# Sequence variants of a minibinder against a UspA domain-containing protein

The target is a UspA domain-containing protein from land plants (Embryophyta).

Target sequence: MDGERYIGVALDYSPSSRYALKWSIKNVLRENDHLIIVVVNKDNLLEGGQPALWEASGTPLIPLQEAENIIYQQNYQLTIDEELKTVLHEAVAKKIVVVFKVYWGDAKEKLCSSVVDVPLDYLVMGCRGLSSIKRAFMGSVSNYVVNNVPCPVTIVKLPPS

Starting binder sequence: SLTSAERSLARETPAAVKKLFLYQAKVLNEIVEKGEKLKPDVKELALNHFRYYYRNFKLKGMNDLAEAAEKSIKTAEGQ

A model of the two together, with the target as the first chain:
Amino acid sequence: MDGERYIGVALDYSPSSRYALKWSIKNVLRENDHLIIVVVNKDNLLEGGQPALWEASGTPLIPLQEAENIIYQQNYQLTIDEELKTVLHEAVAKKIVVVFKVYWGDAKEKLCSSVVDVPLDYLVMGCRGLSSIKRAFMGSVSNYVVNNVPCPVTIVKLPPS
Amino acid sequence: SLTSAERSLARETPAAVKKLFLYQAKVLNEIVEKGEKLKPDVKELALNHFRYYYRNFKLKGMNDLAEAAEKSIKTAEGQ
């Protein structure tokens, strides 16, 4: 495997997905890798609905510096809180190129789409999302994606607390 | 040589960027046909999208698509 890598990390802001992101930056990503943070929002839009210029198609790749702008965060339903900002700055310090890809719709379908759209060389996911059942080893989204994408997938378990 | 952001821009395949552009240009034209105006934040983001598509098409030598993207930029500026 030569050249630059495009490593996706699915983010829904759950503890599992945040841990998976941090784990990836520490253990998988290297200098000059492209970290593609893939966010899938529900179809519930702000005052919007007024015009669906990017909702069905998803956004283009959004560099971190643009994503930090409040207008992008508000309109794309992105949250860059202090915890996430710290993690992303660690990636930048390692000379990792940080980029966002935002979709609206069914998480399992859009995560699979992201693998083809970018394309991704590799995908990292947390084992459970915001709506997961605590007893389940993997949430329904991660199970679906593992079985349906053509790239390698790593499922990162949240350590016991 | 290309910057990190320009390398990310170049990474999206021409087919992927073309698909995004054509869909969003179609939606923009539908908005205009209905006589609607873009909200200021939406207009700023739309312009950023079409400028991104324009630069990608120019970088890849896809001049017809770059010209179409330039038309979409002008259309969005007028809304």

The structures and the effect of every replacement are inferred from a computer model's predictions, and none of them is measured.

## 1. L20D and I31Y

Making L20D and I31Y together in the binder is expected to hurt badly. Both residues sit on helix 2, where L20 rests against the target's S57 and P60, and I31 against the target's L53. The mutant has no reliable modelled pose. Burying a carboxylate in place of leucine could be costly, as could fitting in a bulky tyrosine, but the two effects cannot be separated. The starting design remains the parent sequence.

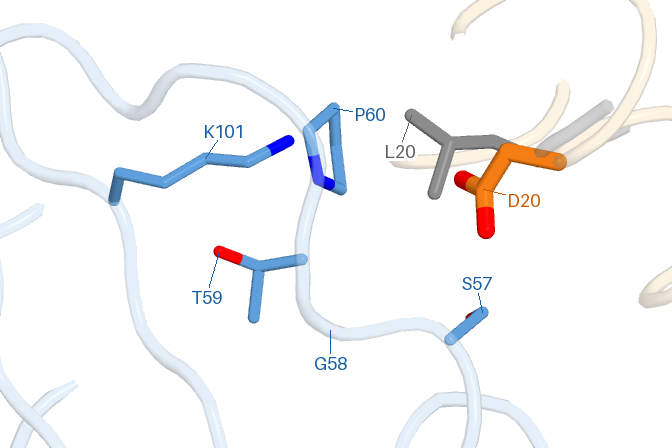
L20D is overlaid on the parent's pose near target S57, T59 and P60, with the old side chain in gray, the new one in orange and target residues in blue. In every panel, a dashed line is a polar contact in that particular model; the text goes by what most predictions agree on, which may be fewer bonds.

## 2. L45D

With L45D, predicted binding is greatly reduced. Binder L45 projects from helix 3 into a largely aromatic and hydrophobic patch formed by the target's W54, I71, Y72, N75 and Y76. The model cannot place the aspartate mutant with confidence. A charged group here probably has to shed its water without finding an opposite charge in return.

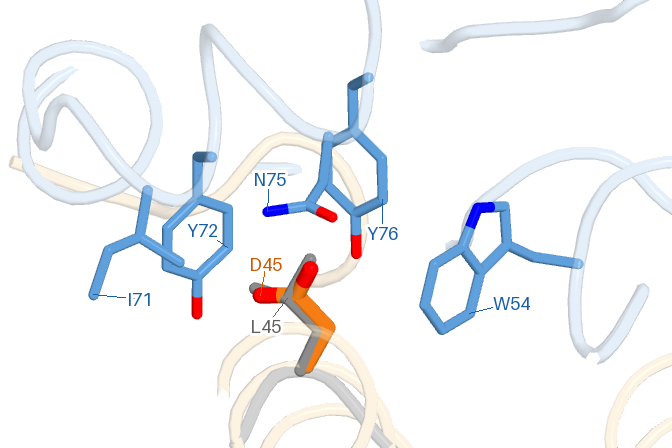
L45D is overlaid on the parent's pose among target W54, I71, Y72, N75 and Y76.

## 3. Q24R

Q24R is predicted to be very harmful. On binder helix 2, Q24 lies against the target's L53 and W54 and hydrogen bonds to its S57 and the backbone of G58. No dependable pose emerges with arginine. A glutamine amide can both donate and accept hydrogen bonds, whereas the longer, charged arginine side chain only donates, so it likely fits this site poorly.

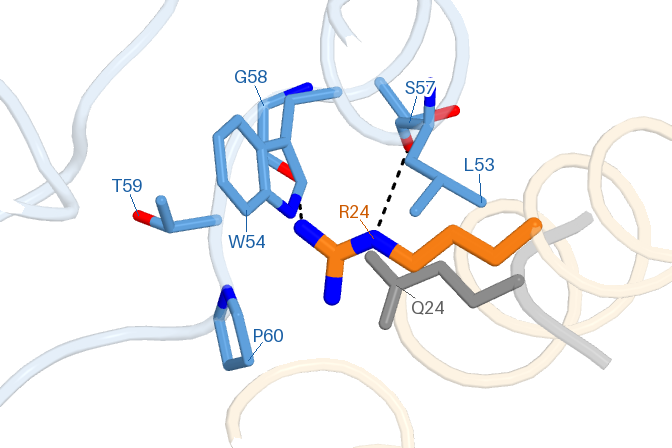
Q24R is shown with target L53, W54, S57 and G58.

## 4. V27R

V27R comes out ahead in the prediction and becomes the new parent sequence. The helix 2 valine touches the target's A52 and L53, while arginine keeps only L53. Elsewhere, binder L20 gains contact with target T59, and binder Q24 loses its packing on target L53. Arginine's aliphatic stem may stand in for valine while its charge stays in water, but no new salt bridge appears, and the contacts do not clearly explain the gain.

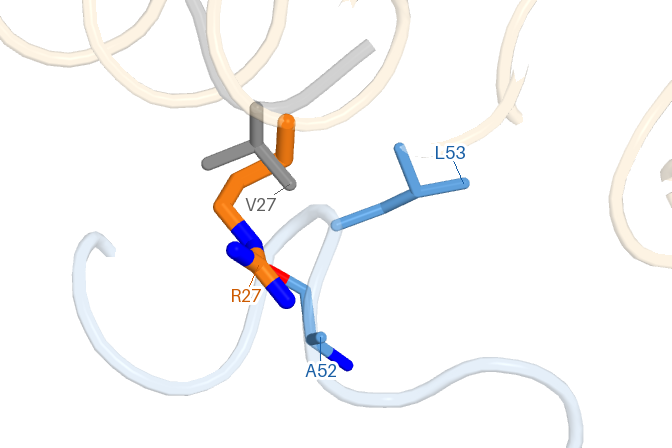
V27R is shown beside target A52 and L53.

## 5. Q24N

Q24N falls far behind the parent sequence in the prediction. Asparagine keeps the amide but is one methylene shorter. It hydrogen bonds to the backbone of target L53, giving up glutamine's bonds to target S57 and G58 and its packing against W54. Binder E12 also loses its packing against target V118. Since both a longer and a shorter side chain do badly, position 24 seems to need an amide at glutamine's reach.

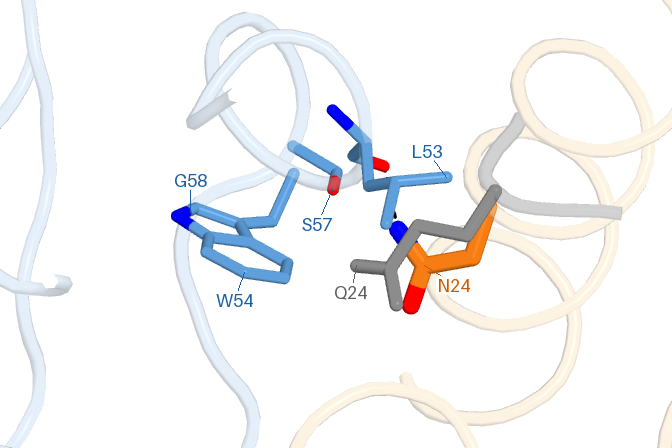
Q24N appears alongside target L53, W54, S57 and G58.

## 6. S8F

Predicted binding is essentially unchanged by S8F. On binder helix 1, serine hydrogen bonds to target H34, whereas phenylalanine spreads across the target's Y6, H34, I36, L61, V97 and V99. Meanwhile, binder R7 and E12 lose their packing against target E4 and V118, respectively. The added nonpolar contact may simply offset these losses and the missing hydrogen bond. The parent sequence keeps serine.

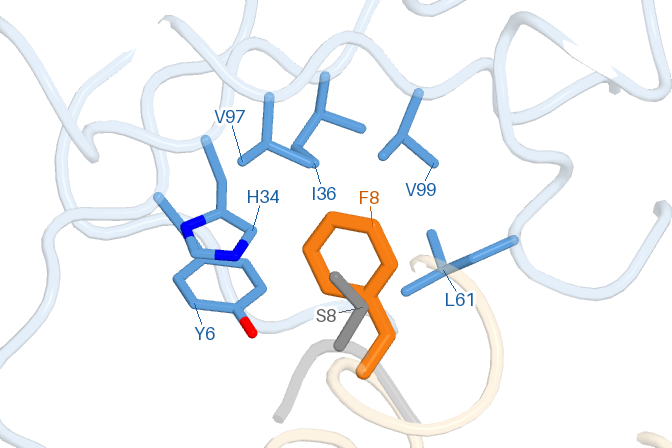
S8F is shown with target Y6, H34, I36, L61, V97 and V99.

## 7. L28R

L28R is expected to hurt a great deal. Whether leucine or arginine, this helix 2 residue only grazes target L53. The differences lie elsewhere, as binder R7, E12 and L20 lose packing against target E4, V118 and T59, respectively. One possibility is that L28 supports the binder's own fold, so a charge here disturbs how the helices are presented.

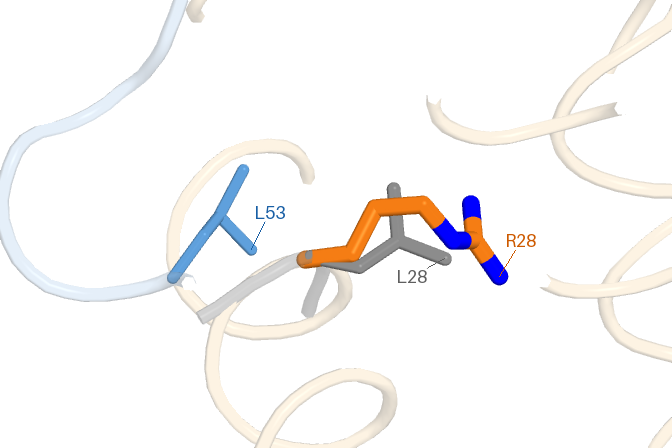
L28R is shown next to target L53.

## 8. T13D

With T13D, predicted binding drops sharply. Binder T13 lies in the loop after helix 1, brushing the target stretch from V116 to P119, and aspartate brushes only V118 and P119. Binder R11 stops packing against those two residues. A hydrogen bond to target Y6 passes from the backbone of binder R7 to that of S8, and binder S4 picks up target V97. Repulsion from the target's nearby D117 is a plausible cause of this rearrangement.

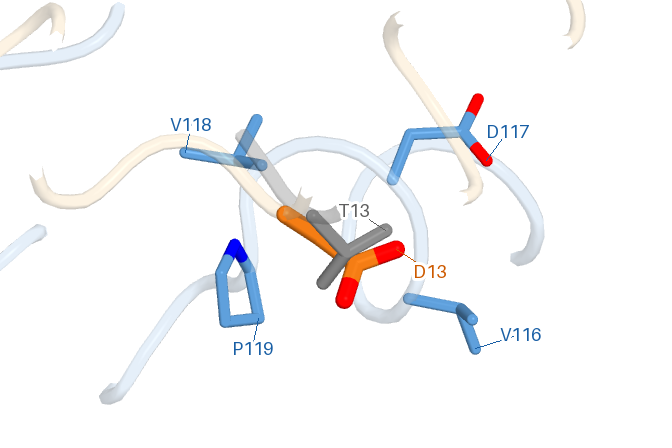
T13D is shown with target V116, D117, V118 and P119.

## 9. K39S

K39S is predicted to be harmless, though it brings no gain and is not kept. In the binder loop before helix 3, K39 uses its backbone to hydrogen bond to target Q50. Serine makes only a glancing contact there, and binder E12 loses its packing against target V118. Neither the lysine side chain nor that hydrogen bond appears essential.

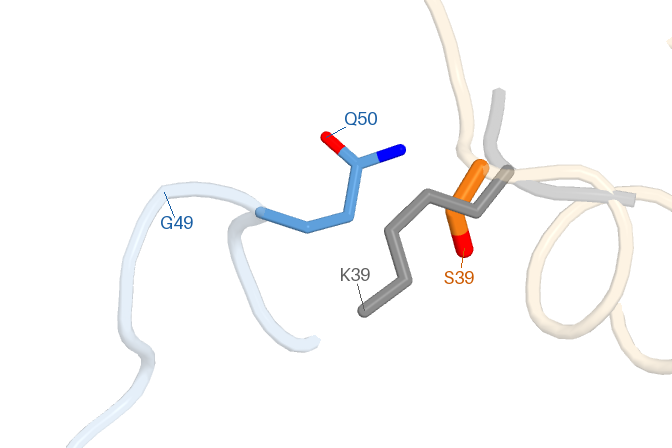
K39S appears near target G49 and Q50.

## 10. L38M and D41T

The mutant carrying L38M and D41T comes out behind in the prediction. Binder loop residue 38 skims the target's Q50 and L53 either way. On helix 3, D41 rests against target I71, while threonine instead hydrogen bonds to target N75. Farther away, binder R11 takes over R7's salt bridge to target E4 and backbone hydrogen bond to target Y6, and also meets target H34. Neither replacement can be blamed alone, and both are dropped.

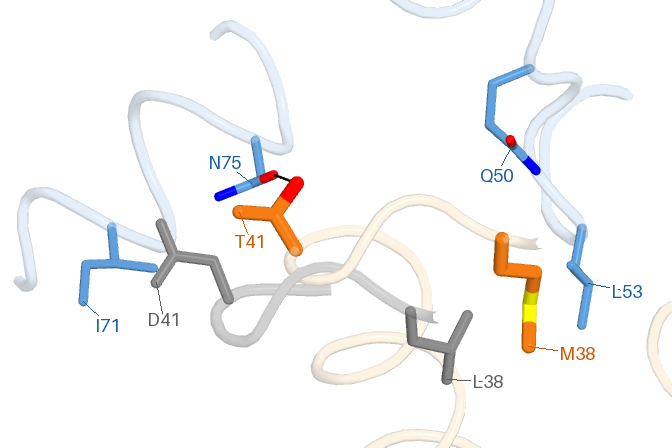
L38M and D41T are shown with target Q50, L53, I71 and N75.

## 11. L45V

Predicted binding is improved by L45V, which joins V27R in the parent sequence. Valine contacts the same target residues as leucine does in this background: W54, Y72, N75 and Y76. Binder N48 now also packs against target Y72, while binder E12 loses its packing against target V118. The smaller side chain may let helix 3 settle more comfortably on the aromatic patch. Unlike aspartate, it keeps that contact nonpolar.

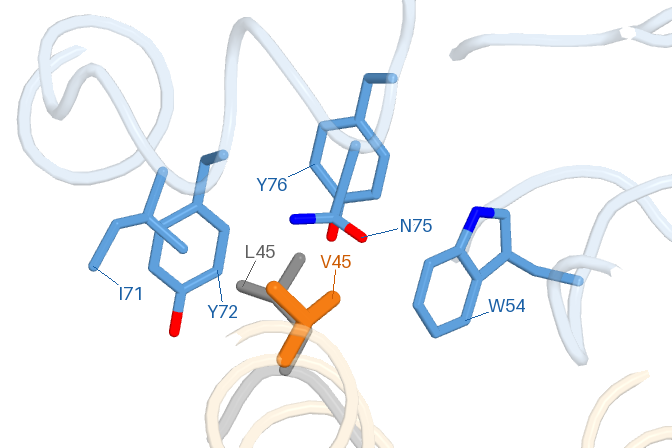
L45V is shown among target W54, I71, Y72, N75 and Y76.

## 12. Y53E

Y53E is predicted to be severely harmful. Binder Y53, on helix 3, lies against target P60, and the glutamate mutant yields no trustworthy pose. Aromatic rings pair well with the ring of proline, and a flexible, charged glutamate probably cannot supply an equivalent surface.

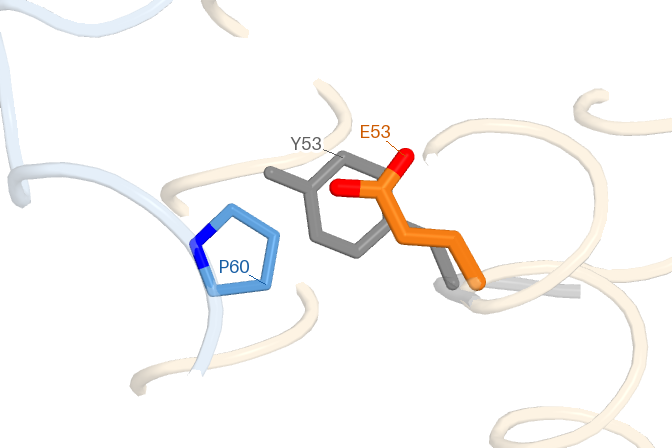
Y53E is shown beside target P60.

## 13. H49R

H49R lands far behind in the prediction. Binder H49, on helix 3, nestles against the target's W54, P60 and Y76 and hydrogen bonds to Y76. Arginine keeps these neighbors and adds target T59, but loses the hydrogen bond. Binder E12 also loses its bond to the backbone of target L61. New contacts from binder S4 to target V97 and binder R27 to target A52 do not compensate, perhaps because a large cation is costly to bury here.

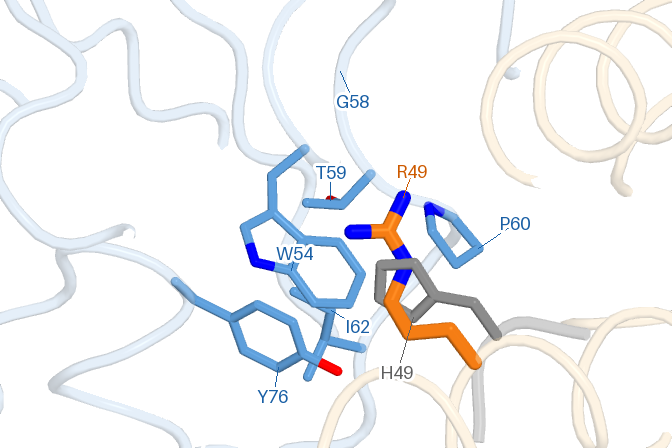
H49R appears with target W54, T59, P60 and Y76.

## 14. L28R

L28R, now made in the parent sequence carrying V45, is again expected to hurt badly. Binder L28 still has only marginal contact with target L53, and this time the mutant cannot be placed reliably. A large penalty in both backgrounds fits a structural role within the binder, though the interface contacts cannot establish that.

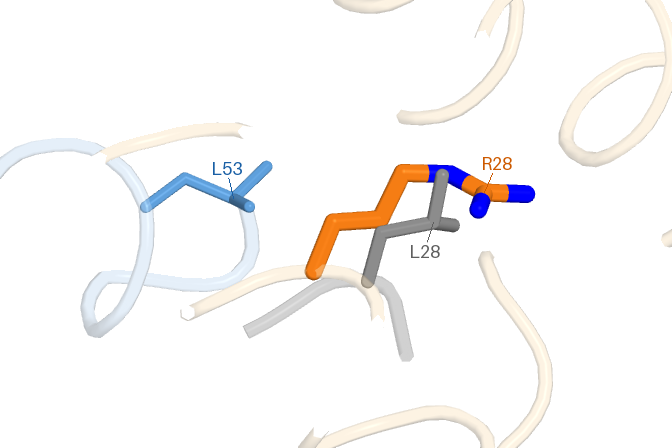
L28R is shown with target L53.

## 15. A10L and E12N

Together, A10L and E12N leave predicted binding about the same and are not carried forward. Binder position 10, on helix 1, makes no persistent target contact with either side chain. In the following loop, E12 forms a salt bridge with target K101, and both packs against target L61 and bonds to its backbone. Asparagine trades these for hydrogen bonds to the backbone of target D117 and V118, retaining the backbone-to-backbone bond with V118. Binder L20 also loses target P60. This looks like a roughly even exchange, although neither replacement is tested alone.

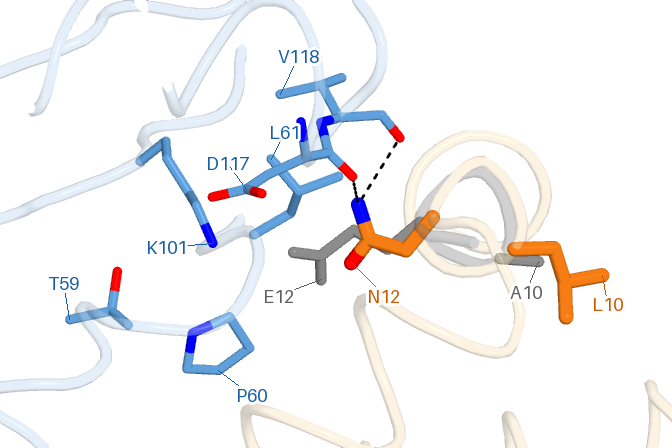
A10L and E12N are shown with target P60, L61, K101, D117 and V118.

## 16. H49F

Predicted binding is reduced with H49F. Phenylalanine preserves the packing against target W54, P60 and Y76 and adds T59, but cannot hydrogen bond to Y76. Along helix 3, binder E44 gains contact with target I71, while binder D41 loses a bond to target N75. The penalty is milder than with arginine, suggesting that a ring suits this site and that histidine's polar nitrogen adds something more.

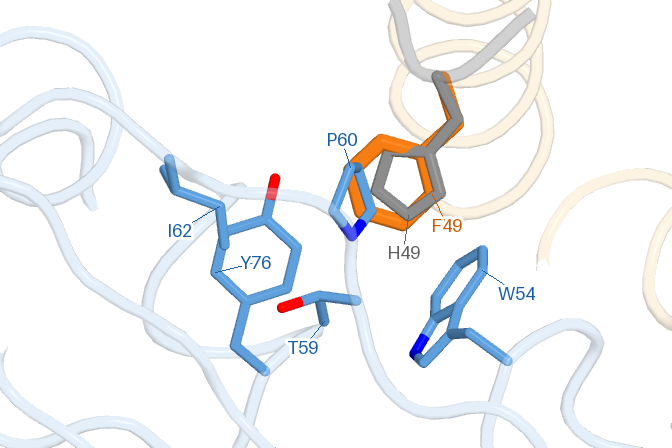
H49F is shown among target W54, T59, P60 and Y76.

## 17. A5E and K19R

The pair A5E and K19R is expected to help, and both enter the parent sequence. On binder helix 1, A5 hardly reaches target V97, whereas glutamate lies against target P63. On helix 2, K19 has no lasting target contact, but arginine forms a salt bridge with target D117. Binder T13 also gains a backbone-to-backbone bond with D117, and binder Y52 meets target L61. Arginine's flat guanidinium is well suited to pairing with a carboxylate, but either replacement, or both, could account for the gain.

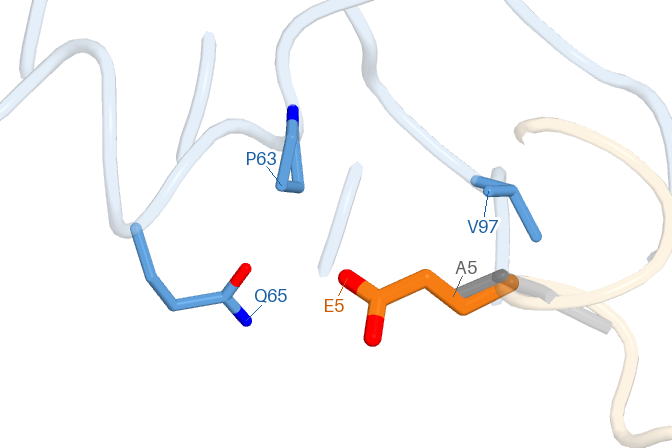
A5E is shown with target P63, Q65 and V97.

## 18. R7A and N48S

Combining R7A with N48S is predicted to be harmful. On binder helix 1, alanine gives up R7's packing and salt bridge with target E4 and merely brushes target Y6. On helix 3, serine retains N48's hydrogen bond to target E66 and its contact with Y72. Binder E44 gains target Y72, but binder L9 loses target L61 and P63, and binder Y52 also loses L61. The missing salt bridge is a reasonable suspect, though N48S may contribute. Neither is kept.

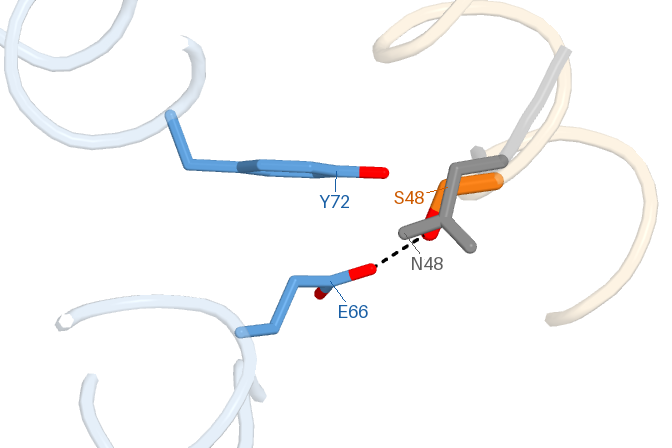
N48S appears beside target E66 and Y72.

## 19. L38R

L38R comes out far behind in the prediction. This binder loop leucine has only light contact with the target's Q50 and L53, yet the arginine mutant has no convincing pose. Such slight contacts do not explain the loss. Like L28, it may help hold the binder in shape.

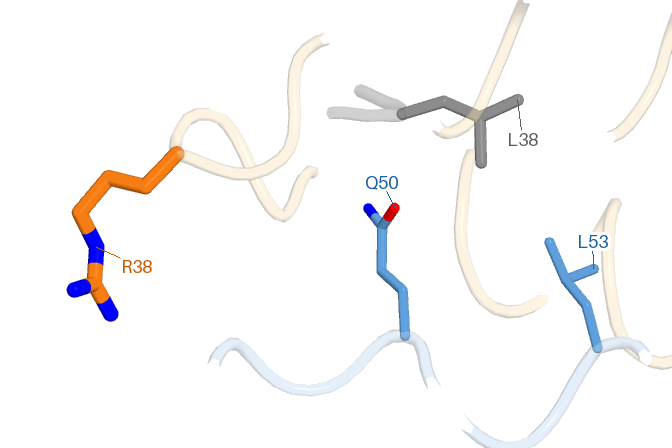
L38R is overlaid on the parent's pose near target Q50 and L53.

## The final design and what the target wants

The best design carries A5E, K19R, V27R and L45V. Its predicted binding is greatly improved over the start, and its interface is modelled with confidence.

Final binder sequence: SLTSEERSLARETPAAVKRLFLYQAKRLNEIVEKGEKLKPDVKEVALNHFRYYYRNFKLKGMNDLAEAAEKSIKTAEGQ

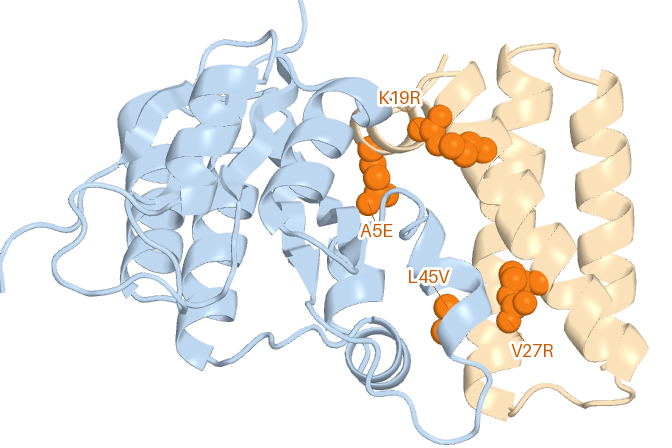
The whole final complex shows the target in pale blue and the binder in pale orange, with side chains that differ from the start as orange spheres.

The predictions favor a binder whose helices 2 and 3 cover the target's L53, W54, P60, Y72 and Y76. Binder position 45 does best with a compact hydrophobic side chain, and position 53 with tyrosine against target P60. Within this surface, the preferred polar groups are specific: glutamine at 24 to reach target S57 and the G58 backbone, and histidine at 49 to bond to target Y76. Binder L20 and I31 are worth retaining, though they are only tested together.

Around that center, the favored design pairs binder R7 with target E4 and binder R19 with target D117, and sets binder E5 against target P63, all on evidence from double mutants. Arginine is preferred to valine at binder position 27, while positions 8, 10, 12 and 39 tolerate the replacements tried.

The predictions argue against charges at binder positions 24, 45, 49 and 53, aspartate at 13, and arginine in place of L28 or L38, however little those leucines touch the target. Extra contact alone does not improve predicted binding, as S8F, H49R and H49F each reach more of the target without coming out ahead.